Fitting a nanobody to a glutaredoxin-like protein

The nanobody covered a patch on the glutaredoxin-like protein of Oenococcus oeni where a helix near the N-terminus lay beside a loop and the start of a later helix. This surface mixed aliphatic side chains and a tyrosine with polar and charged groups. All structures and effects on binding described here were computed, and none was measured.

Target sequence: MLIKVYTDQSIQSVATKKCLSNHHVDFKEIKAIGNKKVFDYLRKVKAKMLPYVETENDSWSGYRPDRLRKMIENKS

Starting nanobody: QWQLVESGGGLVQAGGSLRLSCTASGFTISNFIMGWYRQTAGNEREWVALIDIDGGAVYADSVKGRFTISRDNAKNTVYLQMNSLKPEDTAVYYCTALDDDGGEPSGVYWGQGTPVTVSS

The two are predicted to dock like this:
Amino acid sequence: MLIKVYTDQSIQSVATKKCLSNHHVDFKEIKAIGNKKVFDYLRKVKAKMLPYVETENDSWSGYRPDRLRKMIENKS
Amino acid sequence: QWQLVESGGGLVQAGGSLRLSCTASGFTISNFIMGWYRQTAGNEREWVALIDIDGGAVYADSVKGRFTISRDNAKNTVYLQMNSLKPEDTAVYYCTALDDDGGEPSGVYWGQGTPVTVSS
């Protein structure tokens, strides 16, 4: 299961990464600042803000502790 | 209403130290991720440090090893201890709070800032 976190240098992006790391969840960080291809993708999928998180079955924008906790609980 | 009030800024010589404080009113910080940003003139705000609800800290590379963030939930206060200060640390420092208990994308609460000047 691949989790992607598209990040900027905000507290919300850092908090999202720290939450995943604290719970030993592997993820791929994709830094968006200064990357036109990433920015174009985020616009295509209508990401509302950074961080933008994609899982196999879900996606969300911003720091979402509710979404992170639910995802962590569902991992075996 | 709620607010964050920073204090402890000022003028210091390079190599010196300052301790910033940020006290919250209108809410308790125990369920909040707390942090510091800084902003130099003409630039965007730069994230500096974060401390989660369990006391785990993360730092920007530019301050790692020199700055320490801490929290005292009983005093509703977060601190930034700044050691080995450099002229490039000159900025207005903002306290921030990020709700760790919400069901919506968490907004960031901001203080009004405390200026720090590091002279060479």

Numbering is sequential along each chain and follows no antibody scheme. The target's early helix carried I11, Q12, V14, A15, K18 and N22, and was met by the nanobody's CDR2, part of CDR3, and framework residues Y37 and W47. The target's Y63, R64 and R69 mainly faced CDR3, with CDR1 also reaching Y63. Each mutant was made from the best design so far, called the working design, and compared with it.

The first replacement was S to G at position 106 in CDR3, where the serine's backbone hydrogen-bonded to the backbone of target Y63. Predicted affinity was lower, and serine stayed. The glycine made no lasting contact. Glycine has the backbone groups needed for the same bond, so the loss may have come from extra flexibility in this version of the loop.

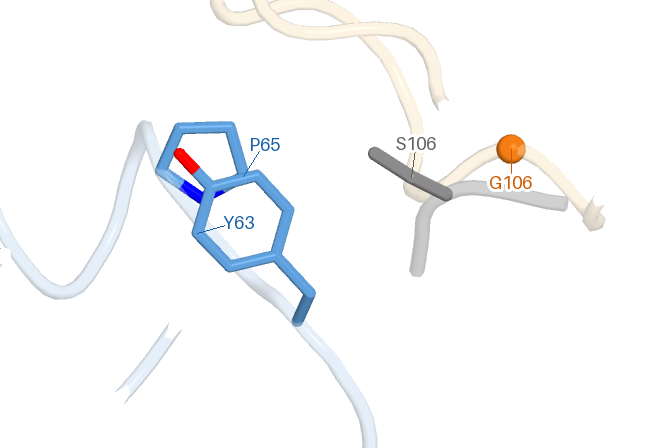
S to G at position 106 near target Y63 and P65, with the old side chain gray, the new one orange and target residues blue. Dashes in these pictures mark polar contacts in a single prediction; a bond that most other predictions lack is treated as absent in the text.

In CDR2, G to S at position 56 added a side chain to a residue that only grazed target K18. This was predicted to be strongly deleterious and was dropped. The mutant could not be placed reliably on the target. Glycine allows backbone angles that other residues adopt poorly, and the CDR2 turn may have depended on that freedom.

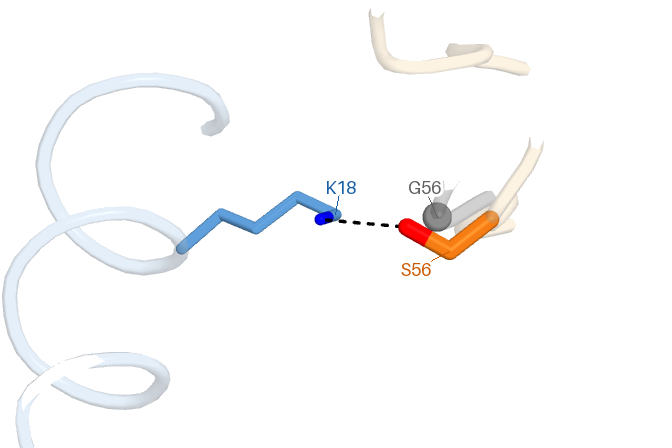
G to S at position 56, with target K18.

S to Y at position 106 put a large aromatic residue in place of the serine bonded to the backbone of target Y63. The replacement was expected to reduce affinity and was not kept. The tyrosine lay against target R64 and hydrogen-bonded to it, but the bond to Y63 was gone. The new contacts apparently did not make up for disturbing the loop's original fit.

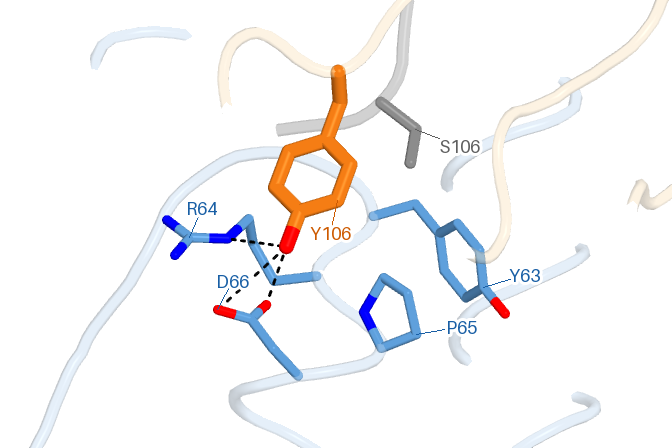
S to Y at position 106, with target Y63, R64, P65 and D66.

G to P at position 102 constrained CDR3 at a glycine that brushed target P65 and D66. Predicted affinity was about the same, so the working design stood. The proline rested against D66. This part of the loop seemed able to accept a rigid residue without profiting from the closer contact.

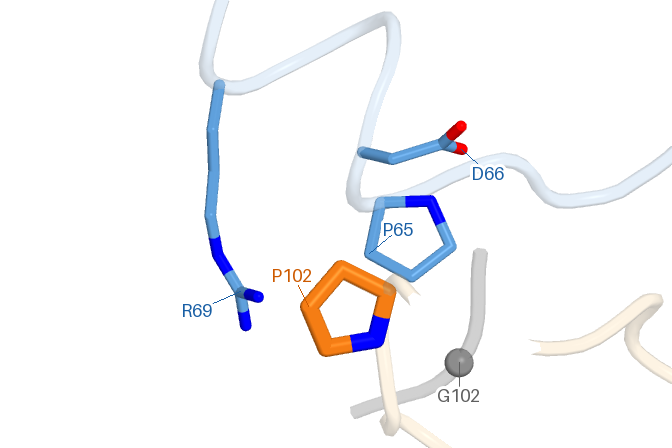
G to P at position 102, with target P65, D66 and R69.

D to L at position 100 exchanged a CDR3 carboxylate for a hydrocarbon of similar shape. The aspartate lay against target Y63 and hydrogen-bonded to it, and it held target R69 through a salt bridge and a backbone hydrogen bond. Predicted affinity was far lower, and aspartate was retained. No dependable binding mode emerged. Leucine's side chain can form neither hydrogen bonds nor salt bridges, which probably explained why shape alone did not suffice.

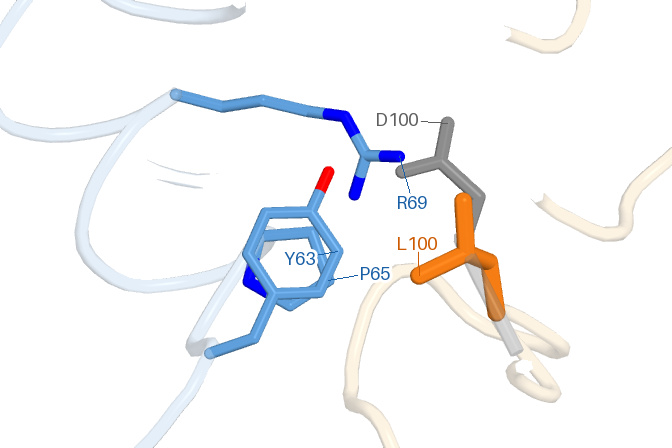
D to L at position 100, laid onto the earlier design's pose, with target Y63, P65 and R69.

L to V at position 98 shortened a CDR3 side chain nestled among target I11, Q12 and Y63. The mutant was expected to have much lower affinity and was set aside. Its placement on the target was uncertain. Leucine had spanned the early helix and the loop, and valine, which branches closer to the backbone, probably lacked that reach.

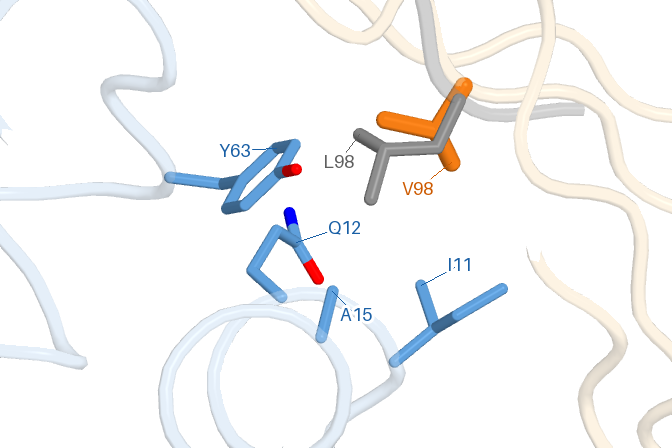
L to V at position 98, overlaid on the earlier design's pose, with target I11, Q12, A15 and Y63.

D to S at position 101 removed a charge from a CDR3 residue that had only glancing contact with target P65 and R69. The replacement was predicted to be beneficial, and this mutant became the working design. The serine merely skimmed R69, so its direct contacts did not explain the gain. It may have eased repulsion within the nanobody's acidic run of D99, D100 and D101.

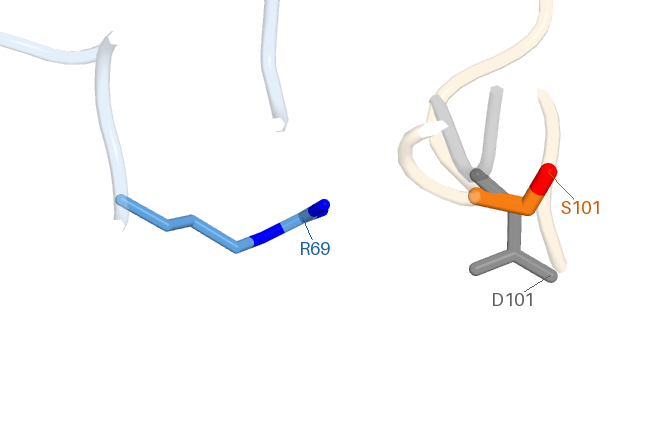
D to S at position 101, with target R69.

With S101 in place, D to Q at position 52 altered a CDR2 aspartate that pressed against target K18, formed a salt bridge with it, and hydrogen-bonded to target N22. This was expected to reduce affinity sharply and was discarded. The modelled complex was too uncertain to interpret. Glutamine can still hydrogen-bond, but it is longer and uncharged, and likely made a poor partner for the lysine.

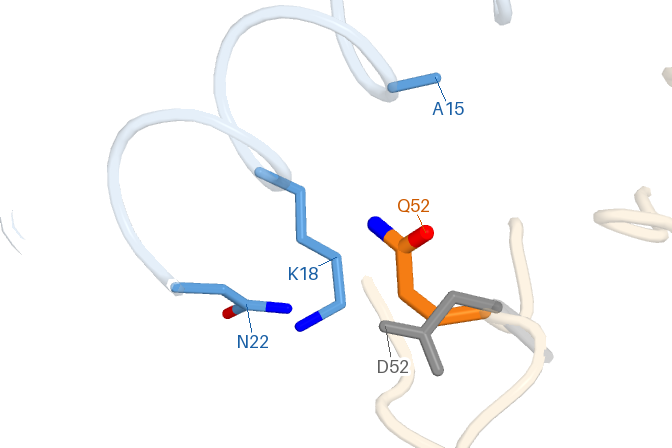
D to Q at position 52, laid onto the earlier design's pose, with target A15, K18 and N22.

S to G at position 106 was then tried in the design carrying S101, where S106 again hydrogen-bonded to the backbone of target Y63. Here it was predicted to be neutral, and serine remained. As before, the glycine had no persistent hold on the target. The value of that hydrogen bond therefore seemed to depend on the rest of CDR3, a reminder that one replacement can behave differently in closely related designs.

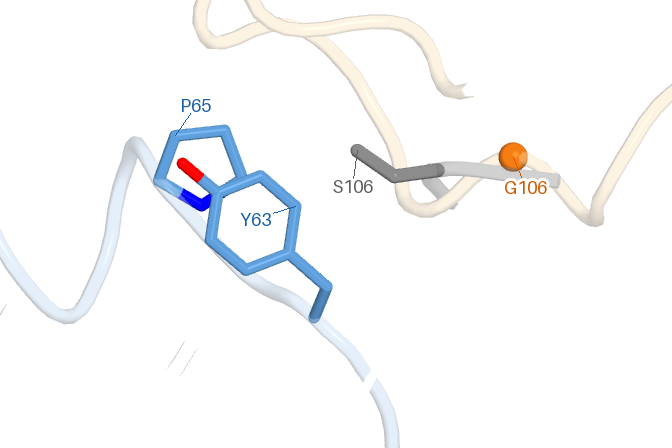
S to G at position 106, with target Y63 and P65.

In CDR1, I to P at position 33 replaced an isoleucine that leaned on target Y63. Predicted affinity fell steeply, and isoleucine was kept. The mutant had no convincing orientation on the target. Proline has less reach, lacks a backbone amide hydrogen and restricts the chain, so it may have both lost the packing and distorted CDR1.

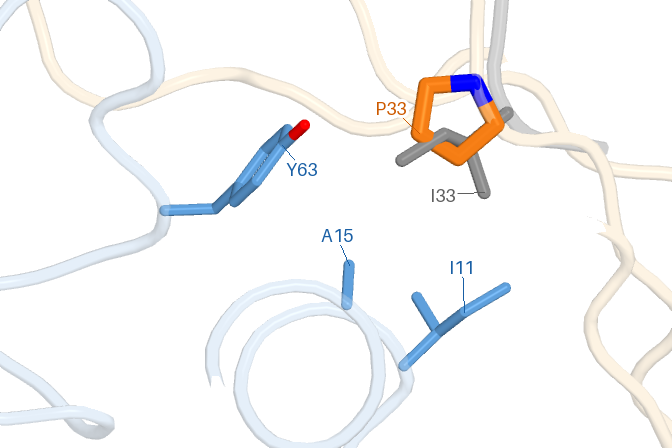
I to P at position 33, with target I11, A15 and Y63.

At the base of CDR3, T to I at position 96 gave a larger, nonpolar side chain to a residue that just reached target I11. The replacement was predicted to be highly deleterious and was rejected. The isoleucine did settle against I11, so the contacts did not account for the loss. The extra bulk might have crowded neighbouring nanobody residues, or the threonine hydroxyl might have supported the loop.

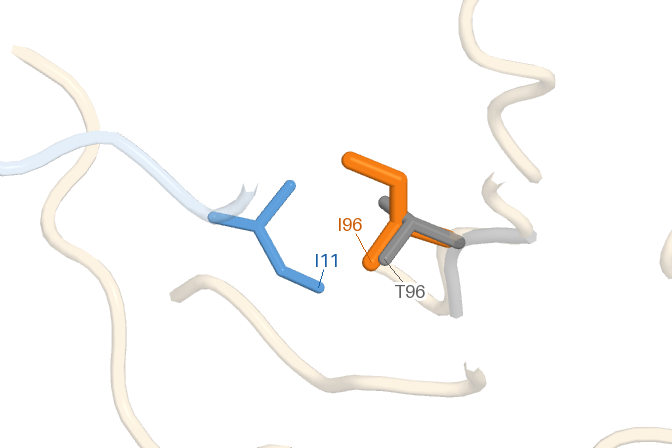
T to I at position 96, with target I11.

G to P at position 102 was also made alongside S101, where the glycine lightly touched target P65, D66 and R69. It was again expected to leave affinity essentially unchanged and was not adopted. This time the proline only brushed R69, consistent with a position that contributed little to the interface.

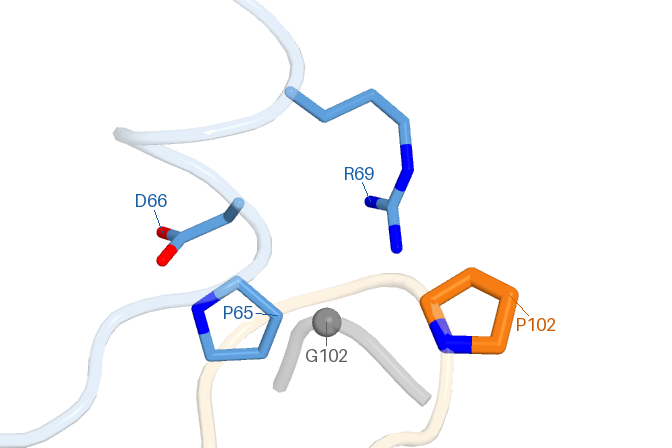
G to P at position 102, with target P65, D66 and R69.

L to E at position 98 introduced a charge where leucine, in this working design, sat against target Q12 and Y63. Predicted affinity was much lower, so leucine stayed. No trustworthy complex was obtained. Glutamate has the length that valine lacked, but shielding a carboxylate from water is costly. Together, the two mutants suggested that this site needed both reach and nonpolar character.

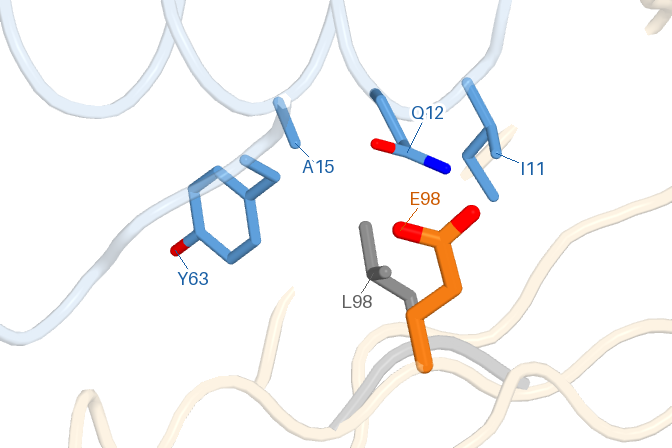
L to E at position 98, overlaid on the earlier design's pose, with target I11, Q12, A15 and Y63.

G to D at position 102 placed an acidic side chain where glycine skirted target P65, D66 and R69. The predicted effect was neutral, and the working design kept its glycine. The aspartate formed a salt bridge with R69. Ion pairs at the edge of an interface often yield little because water already stabilizes both partners, and that may have applied here.

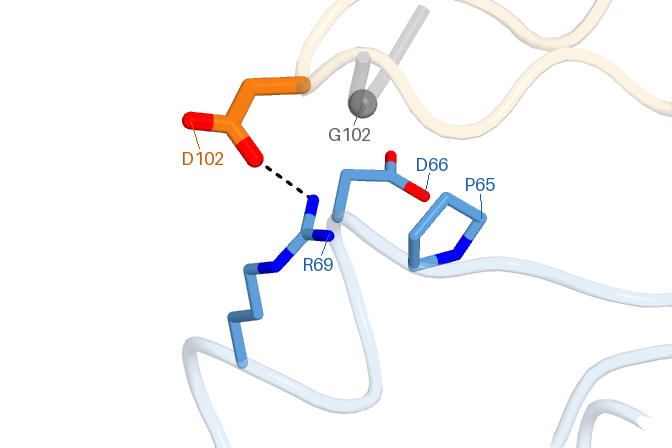
G to D at position 102, with target P65, D66 and R69.

D to P at position 100 replaced the aspartate that, in this working design, rested on target Y63 and hydrogen-bonded to it. This was expected to reduce affinity greatly and was not carried forward. How the mutant would sit on the target was unresolved. Like leucine, proline removed the carboxylate, the likeliest common cause, and its ring may also have bent the loop.

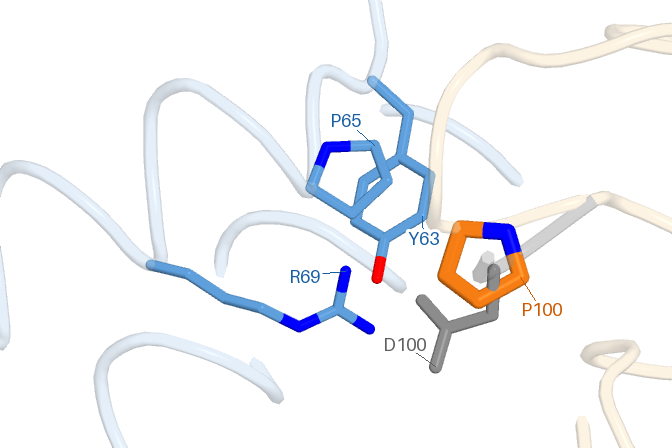
D to P at position 100, laid onto the earlier design's pose, with target Y63, P65 and R69.

E to G at position 104 removed a CDR3 side chain that lay along target R64 and formed a salt bridge with it. The replacement was expected to enhance affinity, and it joined S101 in the working design. The glycine made only faint contact with target Y63, R64, P65 and D66, which did not explain the improvement. A more pliable or less acidic loop may have seated well enough to outweigh the lost salt bridge.

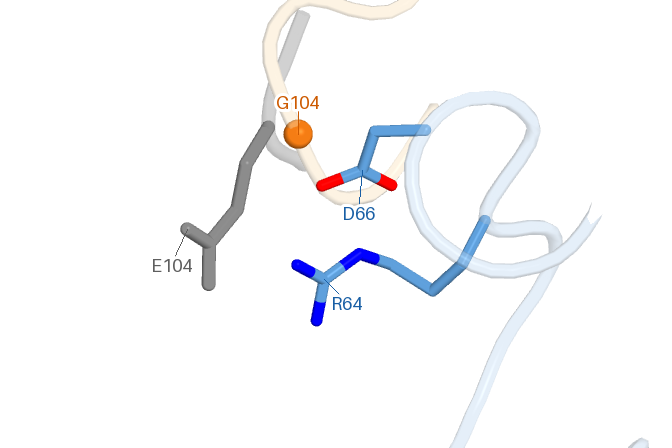
E to G at position 104, with target R64 and D66.

With S101 and G104 present, V to I at position 58 enlarged a CDR2 side chain that fitted against target V14 and K18. Predicted affinity was lower, and valine was retained. The isoleucine kept contact with K18 but lost V14. Elsewhere, nanobody Y37 gained a hydrogen bond to the backbone of target Q9, while nanobody W47 parted from target I11 and nanobody D100 lost its salt bridge and backbone hydrogen bond to target R69. One extra carbon appeared to have shifted the whole binder.

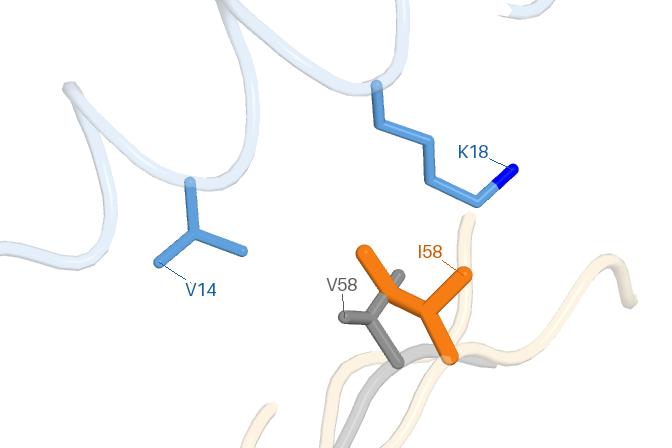
V to I at position 58, with target V14 and K18.

G to Q at position 35 put a long polar side chain at the end of CDR1, where glycine was in marginal contact with target I11. This was predicted to be severely deleterious, and glycine stayed. The mutant settled into no well-defined complex. The absence of a side chain had probably left room for I11, which glutamine would have obstructed.

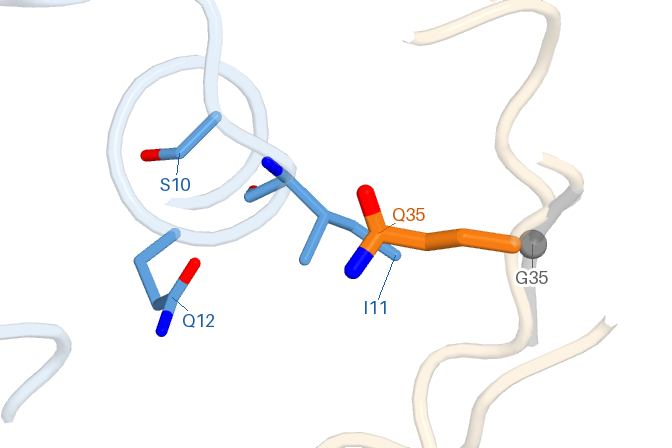
G to Q at position 35, overlaid on the earlier design's pose, with target S10, I11 and Q12.

The best design overall carried D to S at position 101 and E to G at position 104. Its predicted affinity was higher than that of the starting nanobody, and its interface was modelled with moderate confidence. Most of the original contacts remained, and the backbone of nanobody S101 now hydrogen-bonded to target R69.

Final nanobody: QWQLVESGGGLVQAGGSLRLSCTASGFTISNFIMGWYRQTAGNEREWVALIDIDGGAVYADSVKGRFTISRDNAKNTVYLQMNSLKPEDTAVYYCTALDDSGGGPSGVYWGQGTPVTVSS

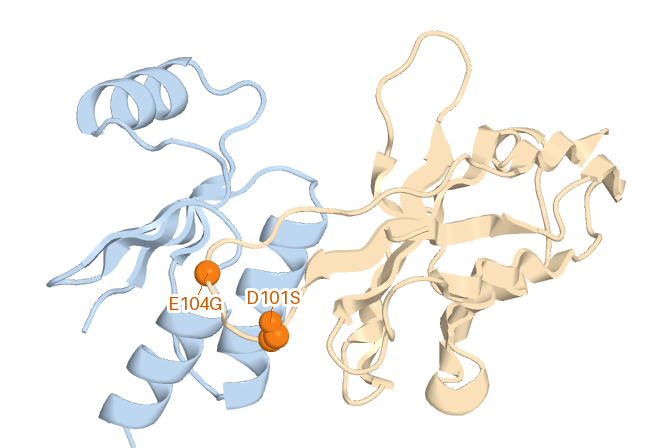
The whole final complex, with the target pale blue, the nanobody pale orange and the replacements at positions 101 and 104 as orange spheres.

The predictions favored a closely fitted, largely nonpolar surface over target I11, V14, A15 and Y63. On the nanobody, this meant isoleucine at 33, valine at 58 and leucine at 98, together with Y37, W47 and L50, which made contact but were never varied. They also favored short acidic side chains on either flank, with D52 facing target K18 and D100 facing target Y63 and R69. Further along CDR3, small uncharged residues were preferred at 101 and 104, position 102 tolerated glycine, proline or aspartate, and serine was the safest choice at 106.

The changes they disfavored were removing either flanking aspartate, shortening or charging position 98, placing proline at 33, and adding bulk at 35, 56, 58 or 96. A new contact alone was no assurance of higher predicted affinity, and both gains came from trimming acidic CDR3 side chains while leaving the central fit intact.